# Mutations at a nanobody's interface with an Afipia thiol:disulfide interchange protein-like protein

The surface that the nanobody covers on this Afipia thiol:disulfide interchange protein-like protein has two parts. A helix presents a glutamate and two lysines, while nearby loops offer tryptophan, methionine, proline and an aspartate.

Target sequence: MLRLGFARAAVIARGVKIGPISSIEGYGAALRTSSTISRFALVEIGADWCEFCQIITERILPNPEVAELLAQMALIRIDVTSMSESNKKLLTSLAVDGPPTVFVSDTHTGREYPKTRSVGSFDAESLITRLQHFAR

Starting nanobody, numbered sequentially rather than by an antibody scheme: EVQLVESGGGLVQAGGSLRLSCAASGFTVSDYIMYWYRQAPGKEREWVAAIYVLGFTTYADSVKGRFTISRDNSKNTVYLQMNSLKPEDTAVYYCNVDLLEADGSIDEYWGQGTQVTVSS

Predicted structure:
């Protein structure tokens, strides 16, 4: 029962991060792992050389309201710092214009939910508004 | 039909410069991530530079600070400006784009390449 509840939420169900991912195969595995946790995953594409990507990691995702919403979702982190062949194929398969990119994916089908993609800079408030549709 | 045609290669002394061009047809270069690769004799093809849709650029460590990728969207052309050339930059240089097809497959498009030879 206890879903296990709140003690287990304190056991880090919250903010379950999968990654860094750098290949199509790794992304598929991340979706499958995520599907045992939630129907929804926030997918984040970032790179170490991407300045706003640090702001996402250090300020936006840790925002308390964002973190609470993400506790009900998986977080899949894709790292494209290096331009390997596997990253190139992954960027193409997800139609990524560049880091930073975030969107919400269905963990069972791998499909992106409409109107959830952000490319470039955004703030915590816009992310909260977007994610509220996926928290229940 | 997607085509990529590289030009601008040649023989150059170490320390010199060259500018490569990649004229694209069949798609719009500003809609996709565009890549430069190179292949030296006896070596595997290696990534050199990329320009993302939003316009920012990334480079292999071996060329950072010496090479610049750019594009001219009115000419549907991608460039690689190569400065401070070294003999180890000698290679055939290729322009590349990968396109996601309607059936979910990824089609790779490569130009025929342009030879760059850097003499010491």
């Amino acid at each position: 029962m206890l879903r296990l509840g709140f003690a287990r939420a304190a056991v880090i169900a919250r903010g379950v991060k999968i990654g860094p991912i750098s290949s199509i195969e790794g992304y598929g595995a991340a979706l499958r792992t995520s599907s045992t946790i939630s129907r929804f995953a926030l997918v984040e594409i970032g790179a170490d050389w991407c300045e706003f990507c640090q702001i996402i990691t250090e300020r936006i995702l840790p925002n308390p309201e964002v973190a609470e919403l993400l506790a009900q979702m998986a977080l899949i982190r894709i790292d494209v710092t290096s331009m390997s062949e596997s990253n190139k194929k992954l960027l193409t398969s997800l139609a990524v214009d560049g880091p930073p990119t975030v969107f919400v994916s269905d963990t069972h089908t791998g499909r992106e939910y409409p109107k959830t993609r952000s490319v470039g800079s955004f703030d915590a408030e816009s992310l909260i508004t977007r994610l509220q549709h996926f928290a229940r | 039909e997607v085509q990529l045609v590289e030009s601008g290669g040649g023989l150059v002394q170490a320390g010199g410069s060259l500018r490569l061009s990649c004229a694209a047809s069949g798609f719009t270069v500003s809609d996709y991530i565009m890549y430069w690769y190179r292949q030296a004799p006896g070596k595997e093809r290696e990534w050199v530079a990329a320009i993302y849709v939003l316009g920012f650029t990334t480079y292999a460590d071996s060329v950072k600070g010496r090479f610049t990728i750019s594009r001219d969207n009115s000419k549907n052309t991608v460039y690689l400006q190569m400065n401070s050339l070294k003999p180890e930059d000698t290679a055939v240089y290729y322009c590349n784009v990968d396109l996601l097809e309607a059936d979910g497959s990824i089609d790779e498009y490569w130009g025929q390449g342009t030879q760059v030879t850097v003499s010491s």

Initially, the binder's CDR2 lies against target Trp49 and the loop from Asp97 to Pro99, while CDR3 meets target Lys88 and Lys89 on the helix. All structures and effects on binding described here come from computation, not experiment. Each variant is built on the best binder so far, called the reference, and compared with it. Residues belong to the binder unless identified as the target's.

## Phenylalanine for Tyr52, serine for Asp103

Phenylalanine in place of Tyr52, with serine in place of Asp103, produces essentially unaltered predicted binding. The ring still rests on target Trp49, Gly98 and Pro99 and adds target Asp97, suggesting that its hydroxyl is dispensable. Position 103 makes no lasting contact in either form. The starting design remains the reference.

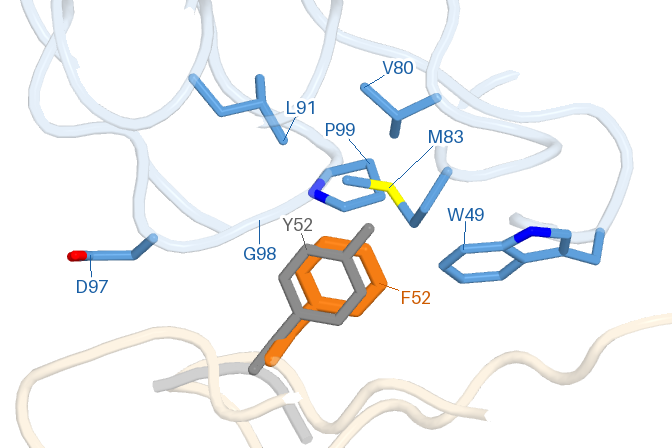
Phenylalanine (orange) replaces Tyr52 (gray) among target residues (blue) including Trp49, Asp97 and Pro99. Here and below, any dashes link polar atoms that lie close in one sampled model; the text counts only contacts that most of the models share.

## Glycine for Thr58

The binder bearing glycine in place of Thr58 is predicted to engage the target more tightly than the reference does. Position 58 largely withdraws from target Trp49. Elsewhere, Tyr37 trades hydrogen bonds with target Glu85 and Lys88 for one to the backbone of target Met83, and Arg45 gains a salt bridge to target Glu85. Removing the side chain may let the binder settle differently. This variant becomes the reference.

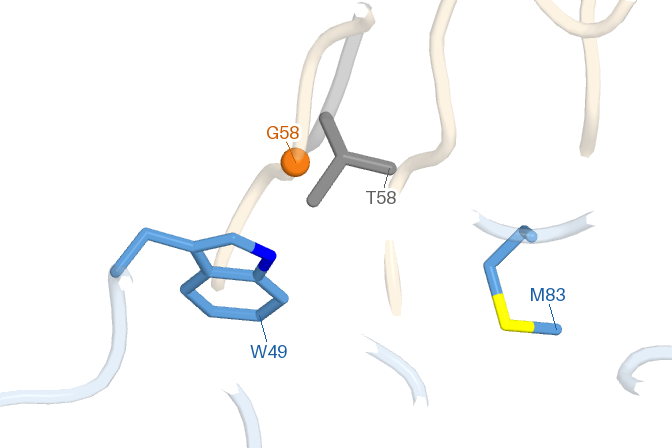
Glycine replaces Thr58 near target Trp49 and Met83.

## Phenylalanine for Tyr35, isoleucine for Leu54

With phenylalanine in place of Tyr35 and isoleucine in place of Leu54, the modelled complex seems far more loosely bound. In the reference, Tyr35 lies against target Met83 and Lys88, and Leu54 against target Val119. The variant cannot be placed reliably, so contacts offer no explanation, and both mutations are dropped.

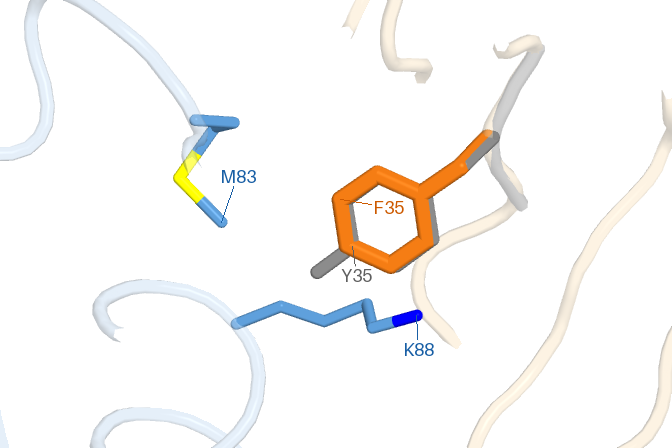
The site of phenylalanine in place of Tyr35, with target Met83 and Lys88.

## Threonine for Val53, lysine for Leu100

Threonine in place of Val53, together with lysine in place of Leu100, is expected to make a worse binder. Thr53 forms hydrogen bonds with target Asp97 but loses valine's packing and backbone-to-backbone bond there. Lys100, like leucine, only grazes target Thr92 and Ser93, while Asn96 and Trp110 lose packing on the target helix. Neither mutation is kept.

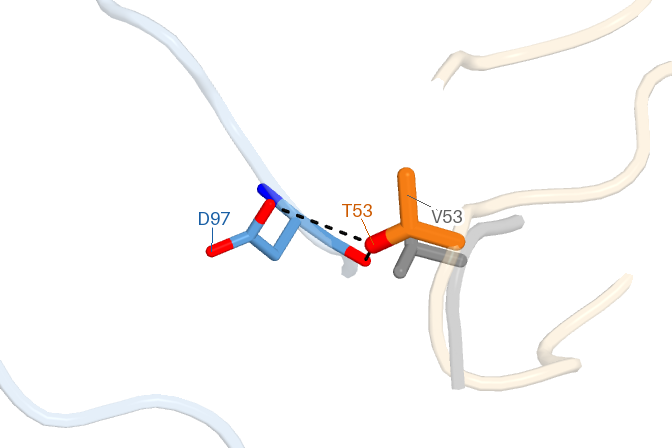
Threonine replaces Val53 beside target Asp97.

## Threonine for Val53 alone

What threonine in place of Val53 produces on its own is weaker predicted binding. Packing against target Asp97 survives, but the hydrogen bond between their backbones disappears, a plausible cause of the loss in this background. The reference retains valine.

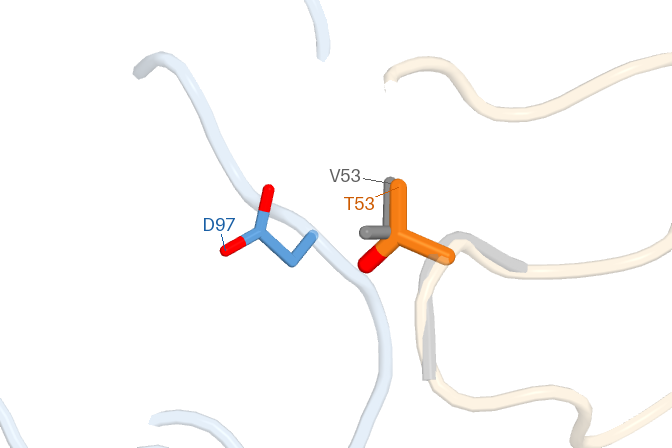
Threonine alone replaces Val53, next to target Asp97.

## Aspartate for Leu99

The binder bearing aspartate in place of Leu99 is computed to hold the target less tightly than the reference does. Either residue merely brushes target Thr92, so the contacts do not explain the decline. Leu99 stays.

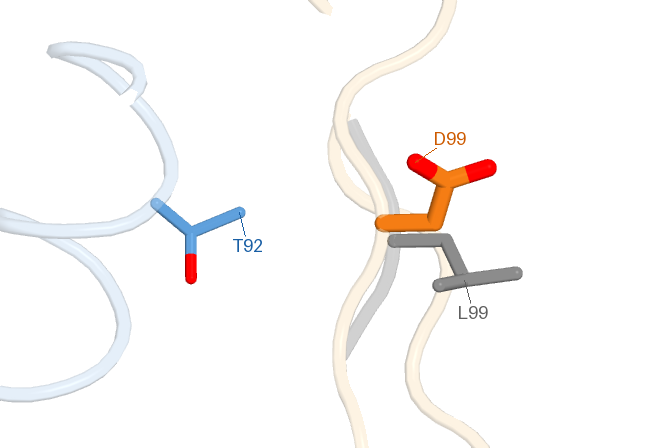
Aspartate replaces Leu99 near target Thr92.

## Histidine for Tyr35

With histidine in place of Tyr35, the predicted complex seems much more loosely bound. Histidine still touches target Met83 and Lys88, so no lost partner accounts for the change. Its smaller, more polar ring may cover the methionine and the lysine's hydrocarbon stem less well. Tyr35 is retained.

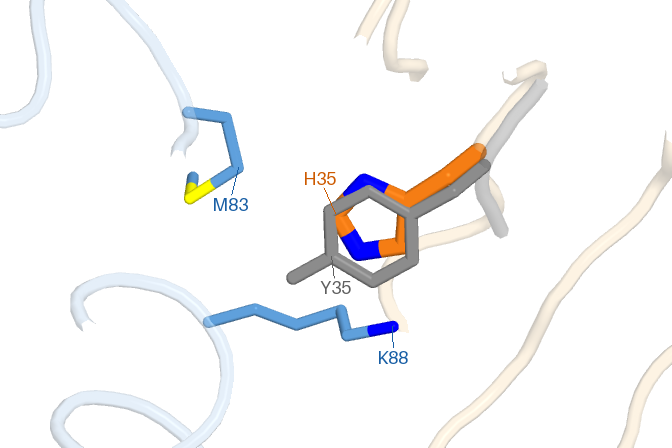
Histidine replaces Tyr35 against target Met83 and Lys88.

## Tryptophan for Tyr52, glutamate for Thr57

Tryptophan in place of Tyr52, with glutamate in place of Thr57, is predicted to make a far worse binder. The larger ring reaches additional target residues, Val80, Met83 and Leu91, but Ile33 loses its packing on target Asp97, as does Asn96 on target Lys88. Glu57 finds no stable partner. The extra bulk may displace neighbouring residues, although the new charge could also matter. Both mutations are discarded.

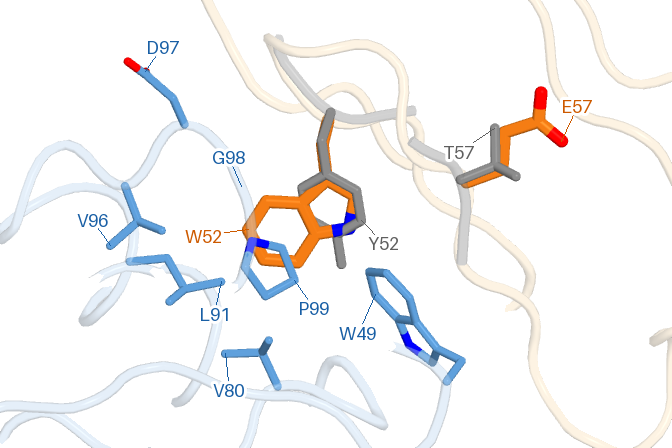
Tryptophan replaces Tyr52 and glutamate replaces Thr57, with target Trp49, Val80, Leu91 and Pro99.

## Leucine for Ile33, methionine for Leu100

Leucine in place of Ile33 and methionine in place of Leu100 produce much weaker predicted binding. In the reference, Ile33 leans on target Asp97, whereas Leu100 is peripheral. Side-chain shape at position 33 may therefore matter, but the variant yields no dependable structure and neither mutation is isolated. The reference stands.

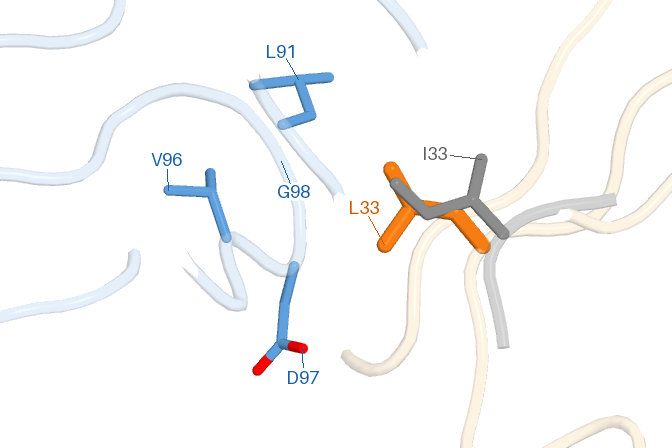
The site of leucine in place of Ile33, with target Leu91, Val96, Asp97 and Gly98.

## Phenylalanine for Tyr52, leucine for Asp98

The binder bearing phenylalanine in place of Tyr52 and leucine in place of Asp98 is expected to engage the target more tightly than the reference does. Phe52 keeps tyrosine's partners and adds target Met83 and Asp97. Leu98 gives up salt bridges to target Lys88 and Lys89 but packs against both, while Tyr37 regains its hydrogen bond to target Lys88.

Lysine has a long nonpolar stem, and covering it may be worth more than an exposed charge pair. The earlier neutral variant containing Phe52 points toward Leu98 as the cause, without isolating it. Both mutations enter the reference.

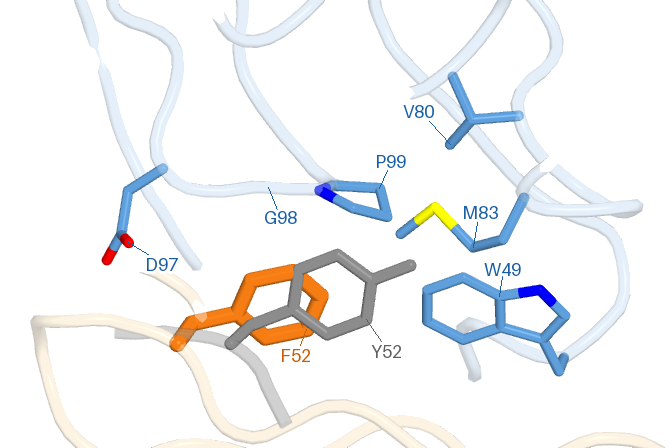
Phenylalanine replaces Tyr52 amid target Trp49, Met83, Asp97 and Pro99.

## Asparagine for Leu54, aspartate for Leu98

With asparagine in place of Leu54 and aspartate in place of Leu98, the computed complex seems more loosely bound. Asn54 bonds to the backbone of target Pro99 but forfeits leucine's contacts with target Asp97 and Val119. Asp98 recovers a salt bridge to target Lys88 while leaving target Lys89. The polar gains apparently fail to repay the losses, and both leucines stay.

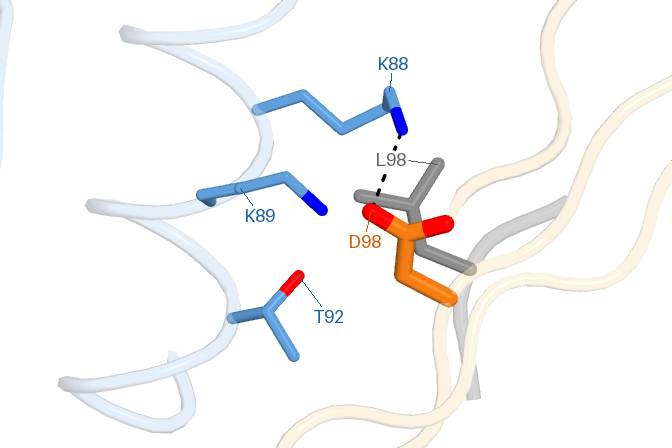
Aspartate replaces Leu98 beside target Lys88, Lys89 and Thr92.

## Valine for Phe52, serine for Asn96

Valine in place of Phe52, with serine in place of Asn96, is expected to give a much poorer binder. Serine preserves the hydrogen bond to target Lys88, whereas valine no longer reaches target Met83, Asp97 or Pro99. Loss of the broad aromatic face is thus the likelier cause. Neither mutation is carried forward.

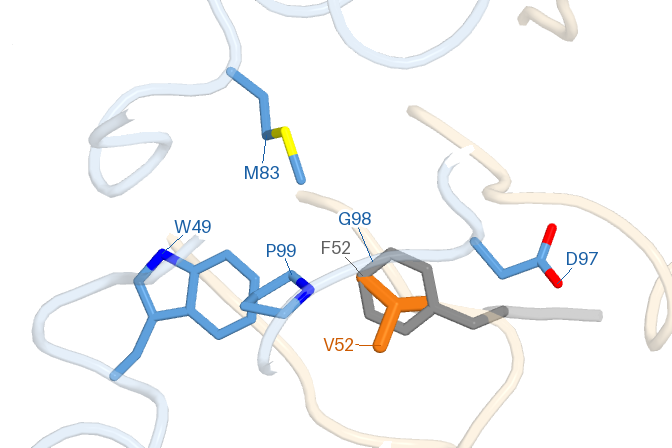
Valine replaces Phe52, with target Trp49, Met83, Gly98 and Pro99.

## Arginine for Phe52, asparagine for Gly58

What arginine in place of Phe52 and asparagine in place of Gly58 produce is far weaker predicted binding. No trustworthy arrangement of the complex emerges. Arginine would bring charge into largely nonpolar surroundings, and asparagine would restore bulk near target Trp49, but either explanation is conjecture. The reference is unchanged.

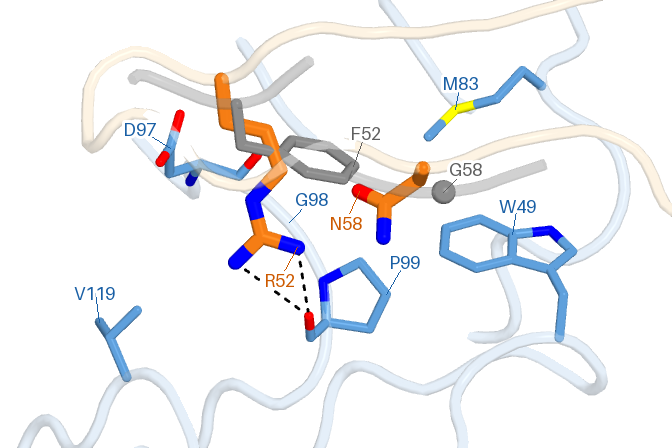
The sites of arginine in place of Phe52 and asparagine in place of Gly58, with target Trp49, Met83 and Asp97.

## Phenylalanine for Tyr59, leucine for Glu108

The binder bearing phenylalanine in place of Tyr59 and leucine in place of Glu108 is predicted to hold the target far less tightly than the reference does. Tyr59 only skims target Trp49, while Glu108 forms a salt bridge with target Lys88 despite the nearby like charge of target Glu85. Removing that bridge may be costly, though the variant's placement is too uncertain to tell. Both mutations are set aside.

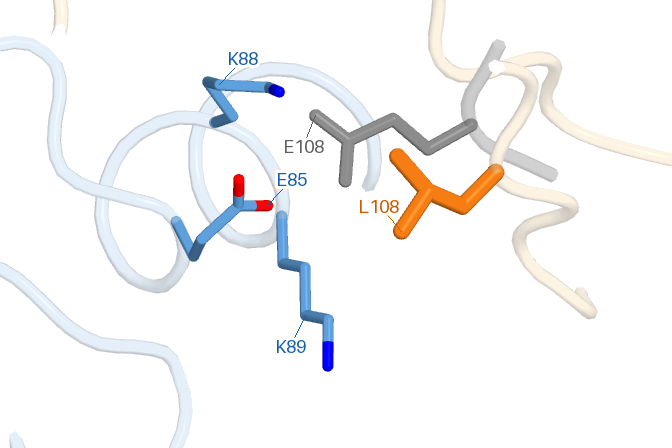
The site of leucine in place of Glu108, with target Glu85, Lys88 and Lys89.

## Threonine for Val53, methionine for Tyr59

With threonine in place of Val53 and methionine in place of Tyr59, the modelled complex seems more tightly bound. Thr53 forms a hydrogen bond to target Asp97, whose backbone now pairs with that of Leu54. Ile33 and Phe52 gain packing on target Leu91, while Met59 remains marginal to target Trp49.

Because threonine alone is unfavorable in the earlier background, the gain may depend on Met59 or on the intervening Phe52 and Leu98. This variant becomes the reference.

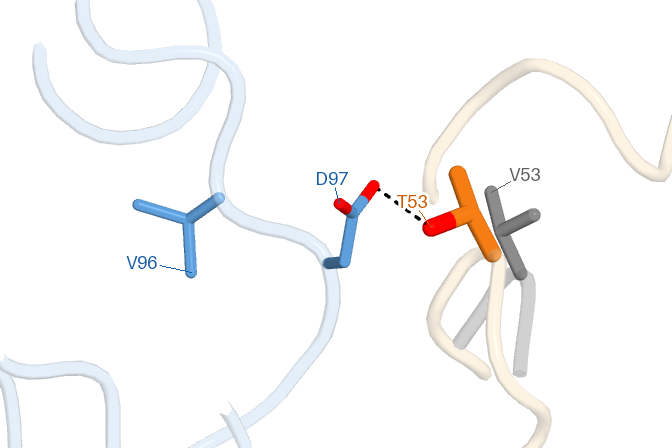
Threonine replaces Val53 alongside target Val96 and Asp97.

## Aspartate for Gly58, lysine for Leu98

Aspartate in place of Gly58, with lysine in place of Leu98, is computed to make a far worse binder. Its contacts cannot be established with confidence. Lys98 would face like charges on target Lys88 and Lys89, and Asp58 might crowd target Trp49. Neither mutation is adopted.

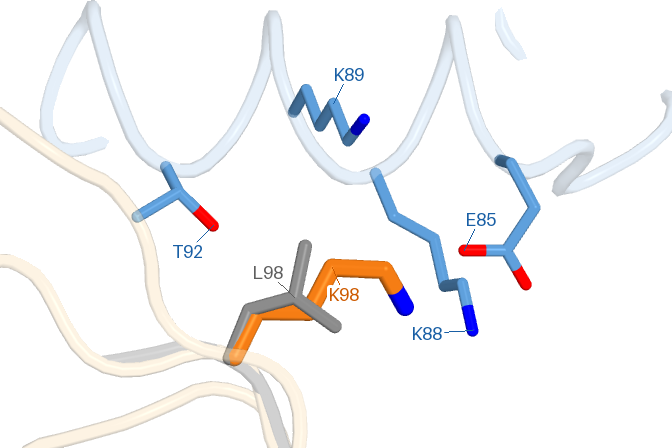
Lysine replaces Leu98 near target Lys88 and Lys89, with the variant laid onto the reference's pose.

## Valine for Thr53, tyrosine for Leu98

Valine in place of Thr53 and tyrosine in place of Leu98 produce much weaker predicted binding. Ile33 and Phe52 lose target Leu91, and Leu54 loses its backbone pairing with target Asp97. Tyr98 still meets both target lysines but not target Thr92, perhaps because its rigid ring fits the helix poorly. The two effects cannot be separated, and the reference is retained.

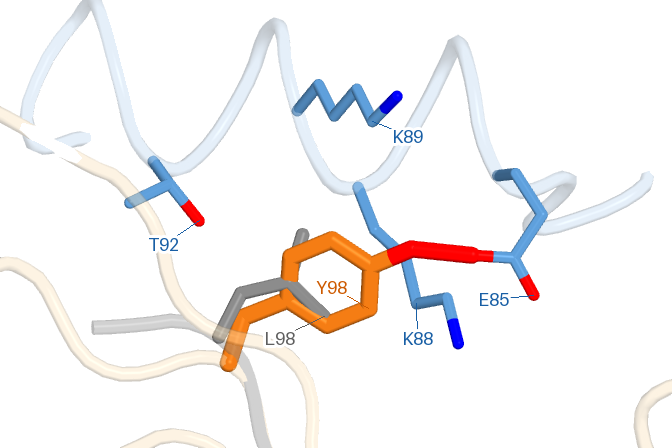
Tyrosine replaces Leu98, with target Glu85, Lys88, Lys89 and Thr92.

## The final design and the target's preferences

The best design overall carries Phe52, Thr53, Gly58, Met59 and Leu98, and is predicted to bind far more tightly than the starting nanobody.

Final sequence: EVQLVESGGGLVQAGGSLRLSCAASGFTVSDYIMYWYRQAPGKEREWVAAIFTLGFTGMADSVKGRFTISRDNSKNTVYLQMNSLKPEDTAVYYCNVLLLEADGSIDEYWGQGTQVTVSS

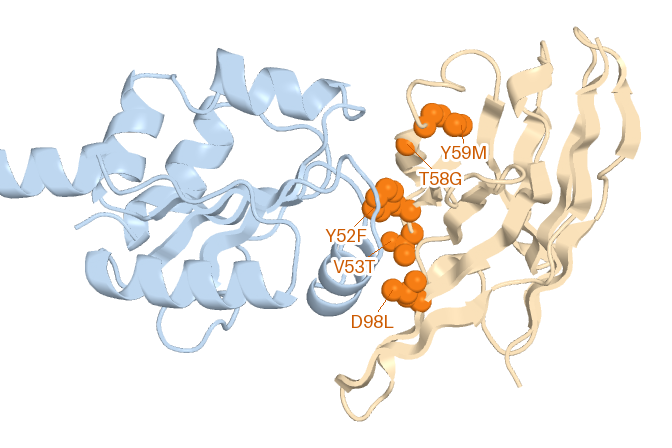
The whole final complex, with the target pale blue, the binder pale orange and side chains that differ from the start as orange spheres.

Over the target's loops, the predictions favor a phenyl ring at position 52, spanning target Trp49, Met83 and Pro99 and reaching Leu91 on the helix. Beside it, Thr53 and the Leu54 backbone hydrogen-bond to target Asp97, although threonine is favored only in combination with other mutations. Ile33, Trp47 and Phe56 supply further nonpolar packing, and glycine is preferred at position 58.

Along the helix, the predictions favor surrounding target Lys88 with mixed chemistry: packing from Tyr35 and an aliphatic Leu98, hydrogen bonds from Tyr37 and Asn96, and negative charge from Glu108.

They disfavor histidine at position 35 and aspartate at 99. On the less direct evidence of paired mutations, they also argue against shrinking, enlarging or charging residue 52, placing polar side chains at 54 or 58, putting charge or an aromatic ring at 98, and replacing Ile33 or Glu108.